Researcher: The target is a DUF3788 domain-containing protein from Bacteroidota: MDDISVFTDKTIIPDEETLSSGIGDTYPLWNDIKSYVYEHYPKATEEWKYPGAKYGWSFRVKDKKRVIIYLLPRENYFLAAMVFSPKATEMVLESPITDIIKDELRAARPYAEGRGIRIPVKNQKDVKDIKLLIDIKLAH

The starting design is a 68-residue minibinder: MEELLYEMINDVAAVVLLRGAPTEEEAEFLEEARRLLESGNPSEEEVEAIRRRYRRIMRRFADDDDDQ

Structure prediction before any mutation:
């Protein structure tokens, strides 16, 4: 499985043109998700991070204390990843989100920060669930 | 001081998400870093110790002469 960013050059922080070229037709979906976070949490900031060659560049939208959502570029799509506290996990499981996401969350190993999930974003239908997850993340 | 702890937590949490599960070292780091944050006043020695653990974890992902 491709668990590495499409952007692997540590000396080049992706810009909009590079991002658009890398994630292709999903670029509007990336922007939609990002804009949704800012609309509902105007204090948010964003950054690209390069943890190392094994992972390449990843993107996060955050505040001073936590990351709200990670956006992980891949070839012609991206992953949306989030960590949910135990309370937020309960909220996700009781929500109308797709069972595929709920099953992944149930299977995730808990750690100090909570439970993490990664969701492929390939078309507009994937964005609706991510926006609901963002609502839950911001509420908790 | 709190900002440093939050940054380290967020960096290690990102690696856990990228892999899908924490290693024992990462899980122990996250527990201890959270404990230090919640204590509100960690000693300089505690901060330096947690910084060393953070660097060890993140070094595994730093540039490697051999790409697979």
């Amino acid at each position: 499985m491709d668990d590495i960013s499409v952007f692997t050059d540590k000396t080049i922080i992706p810009d909009e043109e590079t991002l658009s070229s890398g994630i292709g037709d999903t670029y509007p979906l990336w922007n939609d998700i990002k804009s949704y976070v800012y609309e509902h949490y105007p204090k948010a900031t964003e950054e690209w991070k390069y943890p190392g060659a094994k992972y390449g560049w990843s993107f996060r939208v955050k505040d001073k204390k936590r990351v709200i959502i990670y956006l992980l570029p891949r070839e012609n799509y991206f992953l949306a990843a989030m960590v949910f506290s135990p309370k937020a996990t309960e909220m996700v499981l009781e929500s109308p989100i797709t069972d595929i996401i709920k099953d992944e969350l149930r299977a995730a190993r808990p750690y100090a920060e909570g439970r993490g999930i990664r969701i492929p974003v390939k078309n507009q239908k994937d964005v609706k669930d991510i926006k609901l997850l963002i609502d839950i993340k911001l509420a908790h | 001081m709190e900002e440093l702890l939050y940054e380290m937590i967020n960096d290690v949490a990102a690696v856990v998400l990228l892999r899908g599960a924490p290693t024992e070292e990462e899980a122990e780091f996250l527990e201890e870093a959270r404990r230090l944050l919640e204590s509100g006043n960690p000693s300089e020695e505690e901060v330096e110790a947690i910084r060393r653990r953070y660097r060890r974890i993140m070094r595994r992902f730093a540039d490697d002469d051999d790409d697979q």

Where does it sit?

Modeller: Mainly, its first helix lies across the target's strands, meeting nonpolar Y70, A81 and V83 beside basic K49, R60 and K62. Its other helices reach target loops around Y111 and Y55. All structures and binding effects here are computed, with nothing measured.

Researcher: Binder N10 touches target V67, and A14 touches target Y70. Would N10->R + A14->R leave binding unaffected?

Modeller: No, predicted binding drops sharply, and the binder finds no reliable placement. Two long cations near target R60 and K62 probably bring crowding and repulsion.

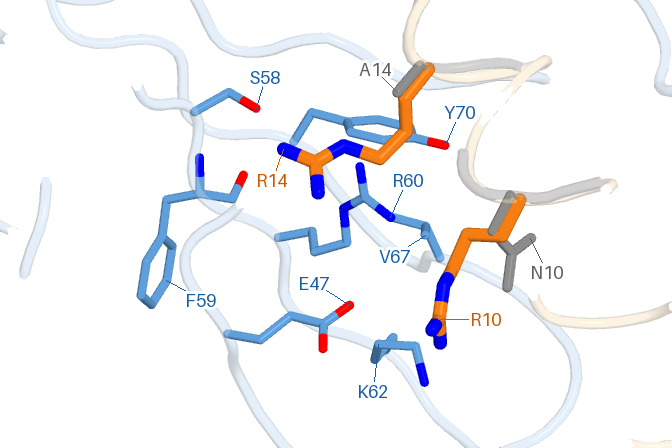
N10->R + A14->R laid onto the earlier pose near target R60, K62, V67 and Y70, with old side chains gray, new ones orange and target residues blue. The close-ups each come from a single predicted structure, whose polar contacts are dashed; the text goes by what most predictions agree on, which may be fewer bonds.

Researcher: R19 grazes target Y55, and R34 pairs with target E113. Does R19->D + R34->M improve binding?

Modeller: No, predicted binding stays about the same. D19 gains a salt bridge to target K54 and a hydrogen bond to Y55, perhaps offsetting the lost E113 pairing.

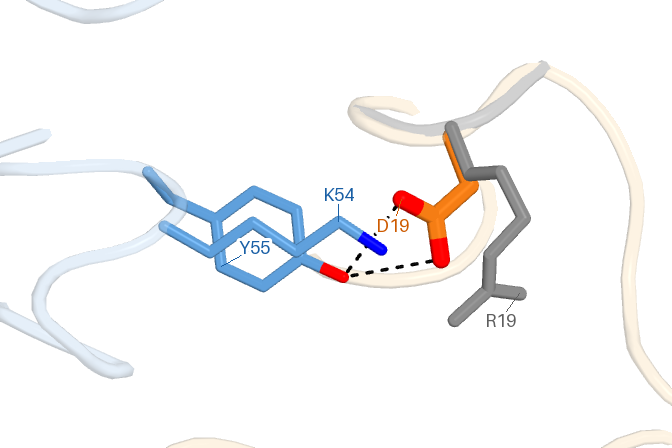
R19->D beside target K54 and Y55.

Researcher: E31 only brushes target A112. Does E31->S do anything?

Modeller: Not really, it's neutral in the prediction. Serine is just as marginal a contact.

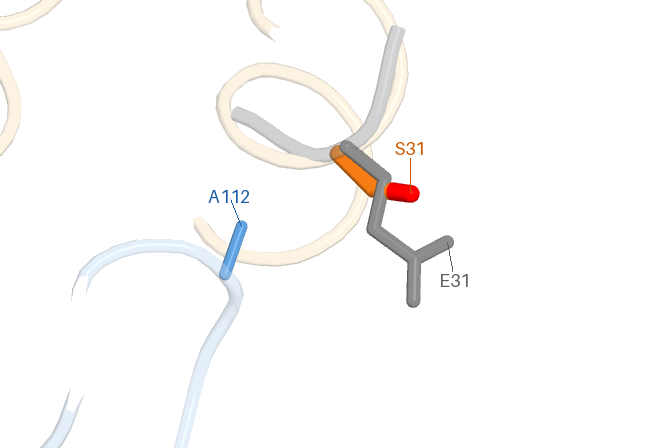
E31->S beside target A112.

Researcher: Y6 rests on target K65, and N10 on V67. Would binding be unchanged by Y6->D + N10->W?

Modeller: No, it is predicted to fall. W10 spreads over target K65 through V67, but D6 loses contact and binder D11 loses its salt bridges to K49 and R60. The bulky ring may displace the helix.

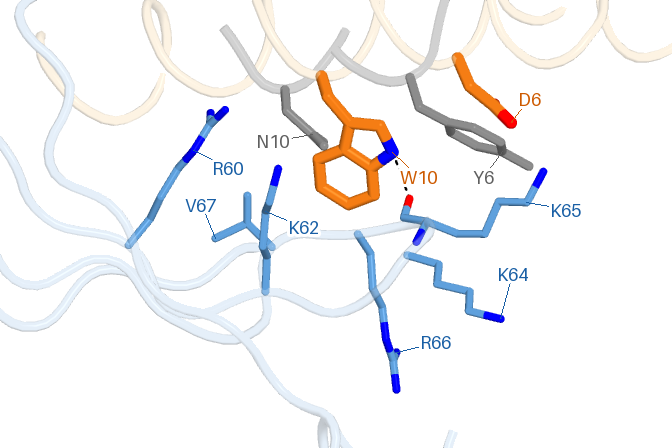
Y6->D + N10->W near target R60, K65, R66 and V67.

Researcher: A14 meets target Y70, and A27 skims target R109. Is A14->W + A27->M better?

Modeller: No, computed binding hardly moves. W14 adds target K49, S58 and R60, and M27 settles against R109, so more contact need not help.

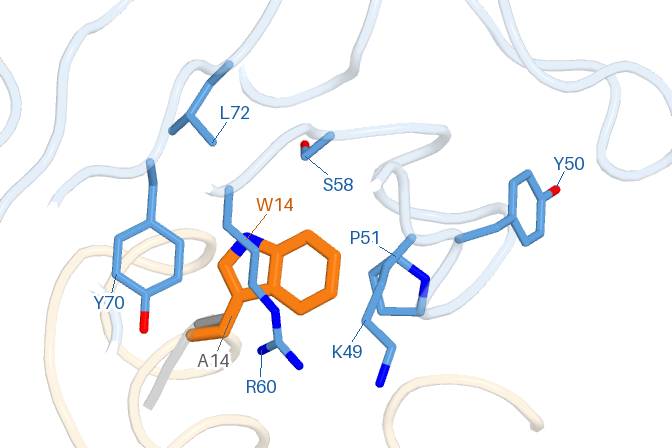
A14->W among target K49, S58, R60 and Y70.

Researcher: Does A27->V alone, at that light R109 contact, have any effect?

Modeller: Yes, it strengthens predicted binding, and this mutant becomes the working design. Valine only grazes target R109 and Y111, and binder P22 loses a backbone hydrogen bond to R109, so the contacts don't explain the gain.

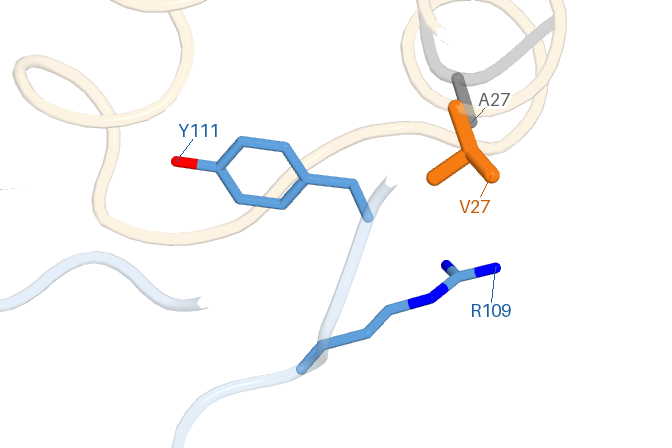
A27->V beside target R109 and Y111.

Researcher: R34 has its salt bridge to target E113. Would R34->N leave binding as it is?

Modeller: No, modelled binding drops. Asparagine hydrogen-bonds to target R66 and E113, but binder P22 slips off Y111. Losing the charge pair may cost something, though the earlier mutant containing R34->M held level.

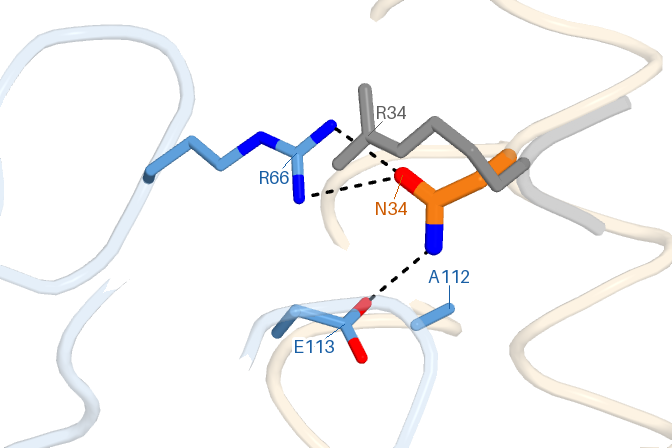
R34->N near target R66, A112 and E113.

Researcher: A14 touches target Y70, while P22 lies against target R109 and Y111. Does A14->F + P22->Y help?

Modeller: No, predicted binding is far worse. F14 adds target P51, S58 and R60, and Y22 keeps proline's partners. Since tryptophan was tolerated at 14, I suspect the loop misses proline's rigidity, but neither swap is isolated.

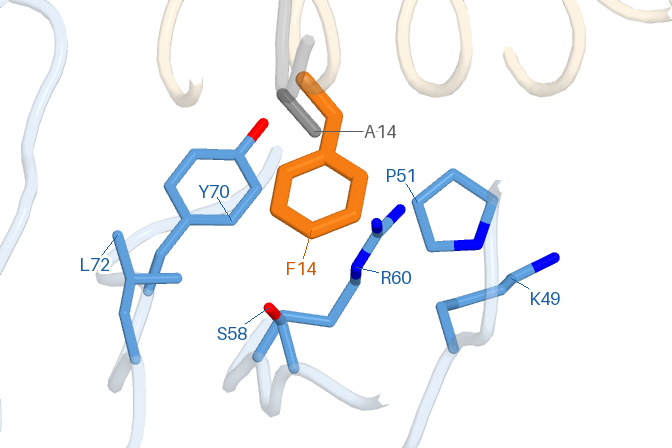
A14->F among target P51, S58, R60 and Y70.

Researcher: N10 contacts target V67 and Y70, L17 nestles among Y70, A81, V83 and G116, and A62 skims the P51 loop. Does N10->Y + L17->F + A62->Y matter?

Modeller: Yes, it greatly weakens predicted binding. Y10 and F17 reach more target residues while Y62 stays peripheral, but binder V16 loses Y111 and L18 loses L72. The rings may disturb a close fit.

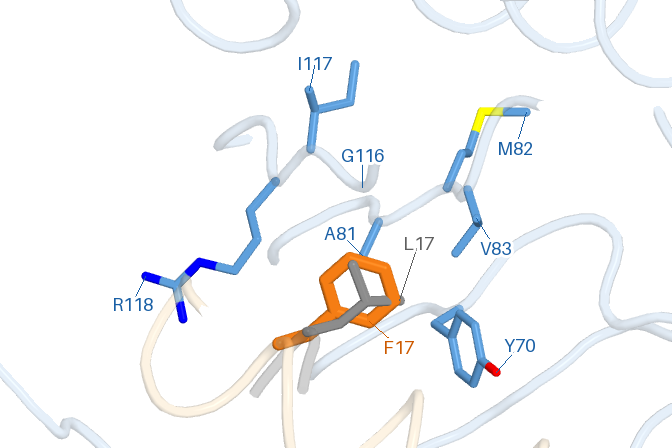
L17->F among target Y70, A81, V83 and R118.

Researcher: Y6 leans on target K65, and F61 on target Y55. Would Y6->W + F61->H leave binding unaffected?

Modeller: Yes, essentially, by prediction. Both rings keep their partners, W6 adding target R66 and H61 a hydrogen bond to Y55. These edge positions seem accommodating.

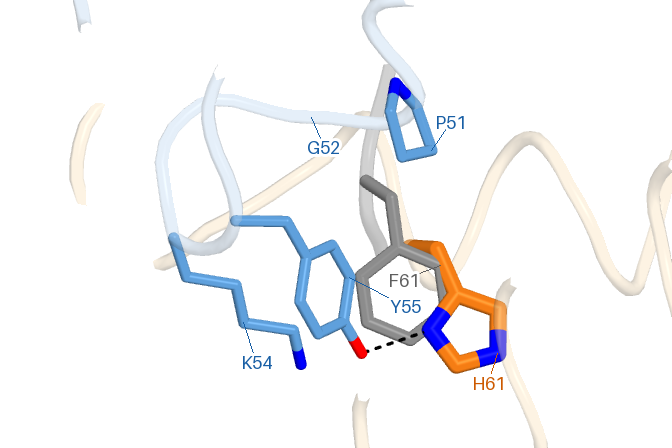
F61->H near target P51 and Y55.

Researcher: A13 hardly reaches target Y70, while A14 sits against it. Does A13->L + A14->G bind better?

Modeller: Yes, predicted binding goes up, making this the working design. L13 reaches target V83, Y111 and E113, while G14 makes little contact. Leucine plausibly fills a mostly nonpolar gap, though the swaps share the credit.

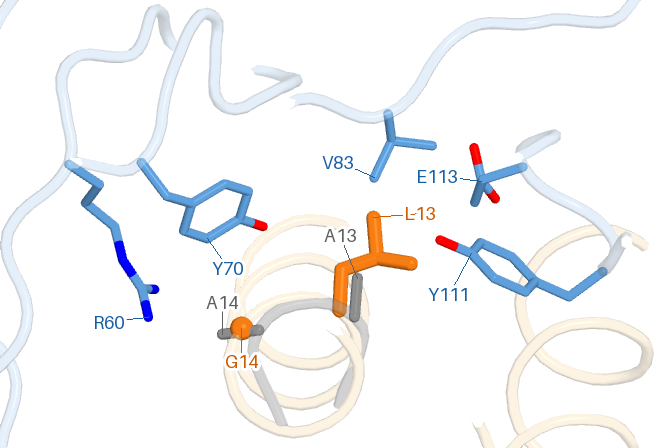
A13->L + A14->G near target Y70, V83, Y111 and E113.

Researcher: E7 forms a salt bridge with target K49. Does E7->F change anything?

Modeller: Yes, it weakens modelled binding. The ring only brushes K49 and cannot supply the negative charge this basic patch appears to favor.

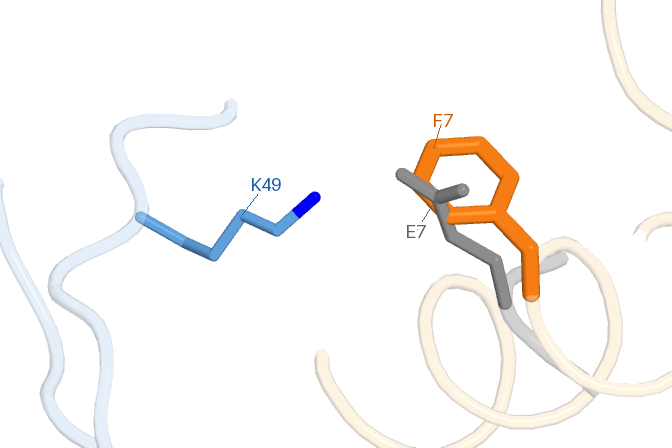
E7->F beside target K49.

Researcher: R19 grazes target Y55 and R118, F61 touches P51 and Y55, and both F61 and D63 hydrogen-bond to A53's backbone. Is binding indifferent to R19->Y + F61->Y + D63->P?

Modeller: Essentially yes, in the prediction. Y19 and Y61 hydrogen-bond to the backbone of target K54, and P63 rests against that residue. Binder L18 loses target L72, so gains and losses may cancel.

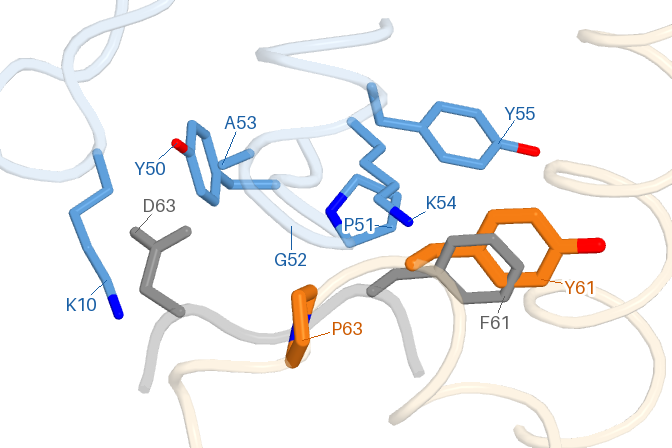
F61->Y + D63->P along target A53, K54 and Y55.

Researcher: N10 contacts target K65 through V67 and Y70, L30 touches Y111, and F61 touches P51, A53 and Y55. Does N10->E + L30->V + F61->Y improve things?

Modeller: No, computed binding is much worse. E10 pairs with target K62 but approaches acidic E47, V30 shifts to E113, and binder L13 loses V83. Y61 keeps Y55 and was tolerated before, so repulsion at 10 or the shorter side chain at 30 seems likelier.

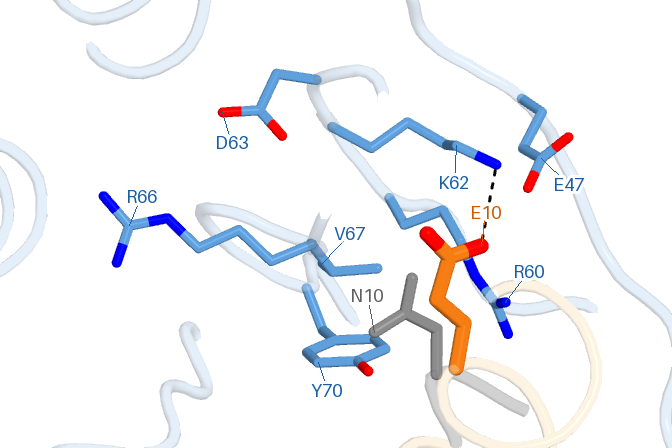
N10->E near target E47, K62 and V67.

Researcher: V15 touches target P51, L18 contacts Y55, S58, L72 and R118, and D63 bonds to A53. Does V15->A + L18->A + D63->N have an effect?

Modeller: Not really, it's predicted neutral. A18 retains only target Y55, A15 skims it, and N63 has no lasting partner. The contacts don't explain why so much trimming is tolerated.

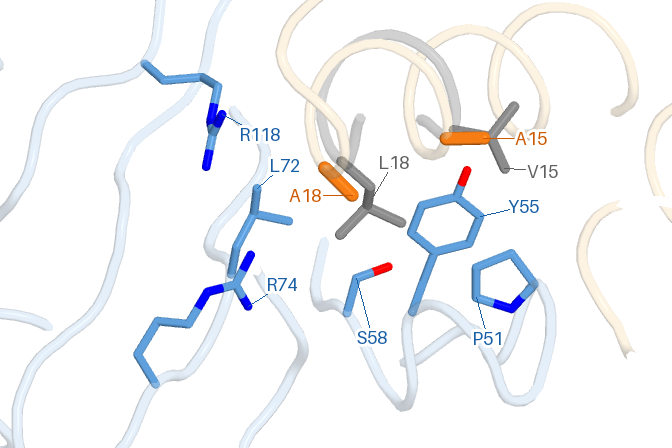
V15->A + L18->A near target P51, Y55, S58 and L72.

Researcher: Y6 lies against target K65, while M1 and R56 have no steady partners. Would M1->Q + Y6->R + R56->E leave binding unchanged?

Modeller: No, predicted binding rises, and this becomes the working design. R6 hydrogen-bonds to target K65's backbone, and binder E7 switches from K49 to K62. Q1 and E56 stay off the interface, though a more negative binder may suit this basic site. No swap is isolated.

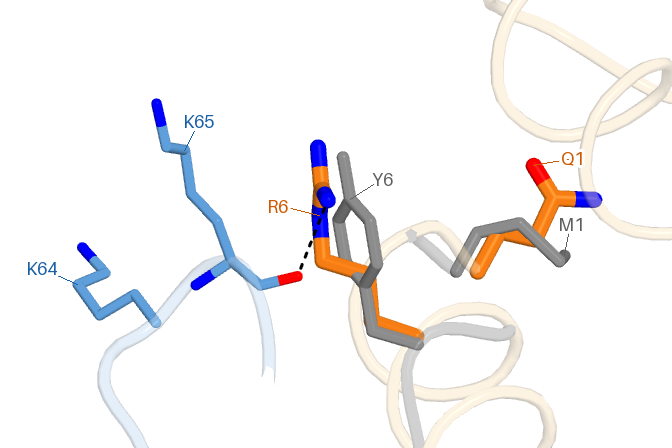
M1->Q + Y6->R, with target K64 and K65.

Researcher: L17 sits among target Y70, A81, V83 and G116, and E24 pairs with target R109. Is L17->F + E24->R an improvement?

Modeller: No, predicted binding falls steeply. F17 adds target M82, but binder V16 again loses Y111, and R24 forfeits the salt bridge. Crowding and charge repulsion could both contribute.

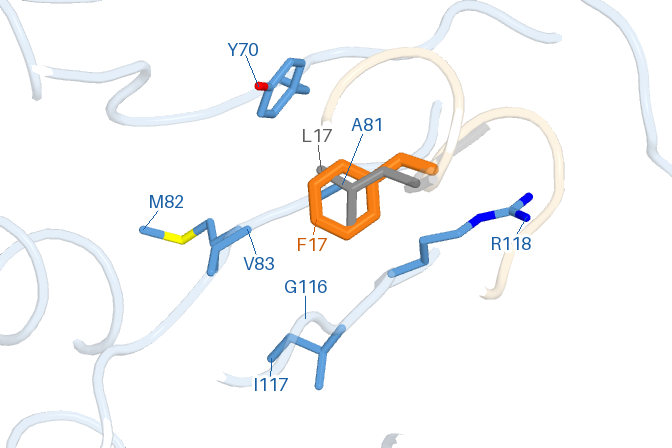
L17->F among target Y70, A81, M82 and V83.

Researcher: R19 brushes target Y55 and R118, and L30 rests on target Y111. Does R19->M + L30->W do anything?

Modeller: Yes, it severely weakens predicted binding, leaving no dependable bound arrangement. Position 19 accepted other swaps, so tryptophan crowding Y111 is the likelier cause.

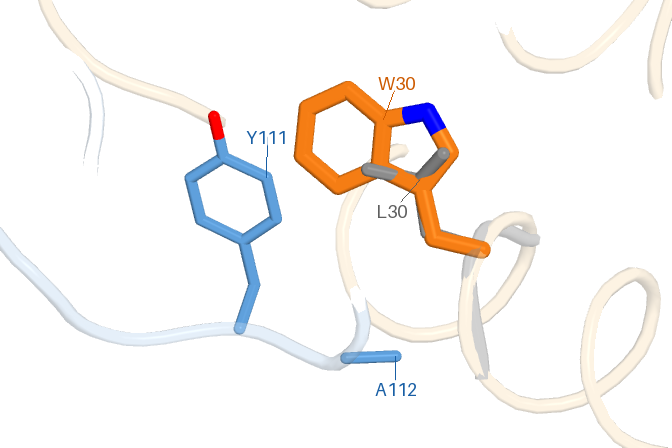
L30->W near target Y111 and A112.

Researcher: E7 pairs with target K62, close to E47. Would E7->K leave binding unaffected?

Modeller: No, modelled binding drops drastically, and the complex becomes uncertain. Lysine probably faces repulsion from target K49 and K62 that outweighs any attraction to E47.

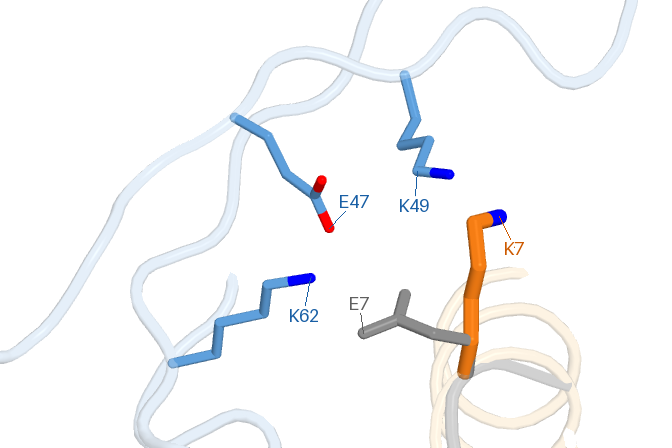
E7->K laid onto the earlier pose near target E47, K49 and K62.

Researcher: Which design comes out best?

Modeller: The one carrying M1->Q + Y6->R + A13->L + A14->G + A27->V + R56->E. It has a confident modelled interface and far better predicted binding than the start: QEELLREMINDVLGVVLLRGAPTEEEVEFLEEARRLLESGNPSEEEVEAIRRRYREIMRRFADDDDDQ

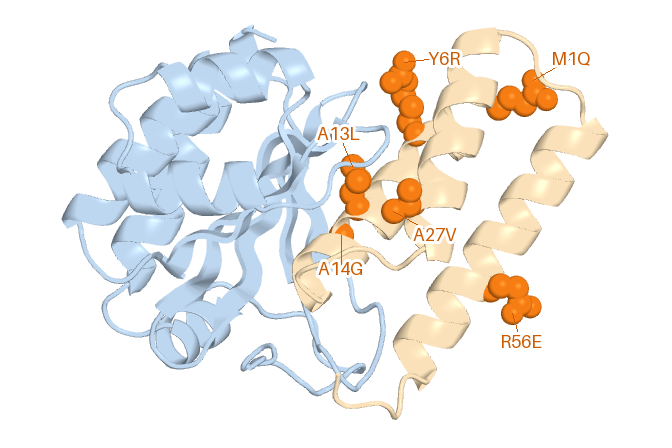
The final complex, with the target pale blue, the binder pale orange and side chains changed from the start as orange spheres.

Researcher: What does this target want from a binder?

Modeller: The predictions favor acids at binder positions 7 and 11, facing target K49, R60 and K62, and moderate nonpolar side chains against the V83 and Y111 surface: leucines at 13, 17 and 30. Single swaps support glutamate at 7, valine at 27 and arginine at 34, opposite target E113. Evidence from combined swaps favors R6, N10, G14, P22 and E24, while 15, 18, 19, 31, 61 and 63 look forgiving.

Avoid positive charge at 7, and be wary of replacing N10 or putting large rings at 17, 22 or 30. Extra contacts alone are a poor guide to predicted binding here.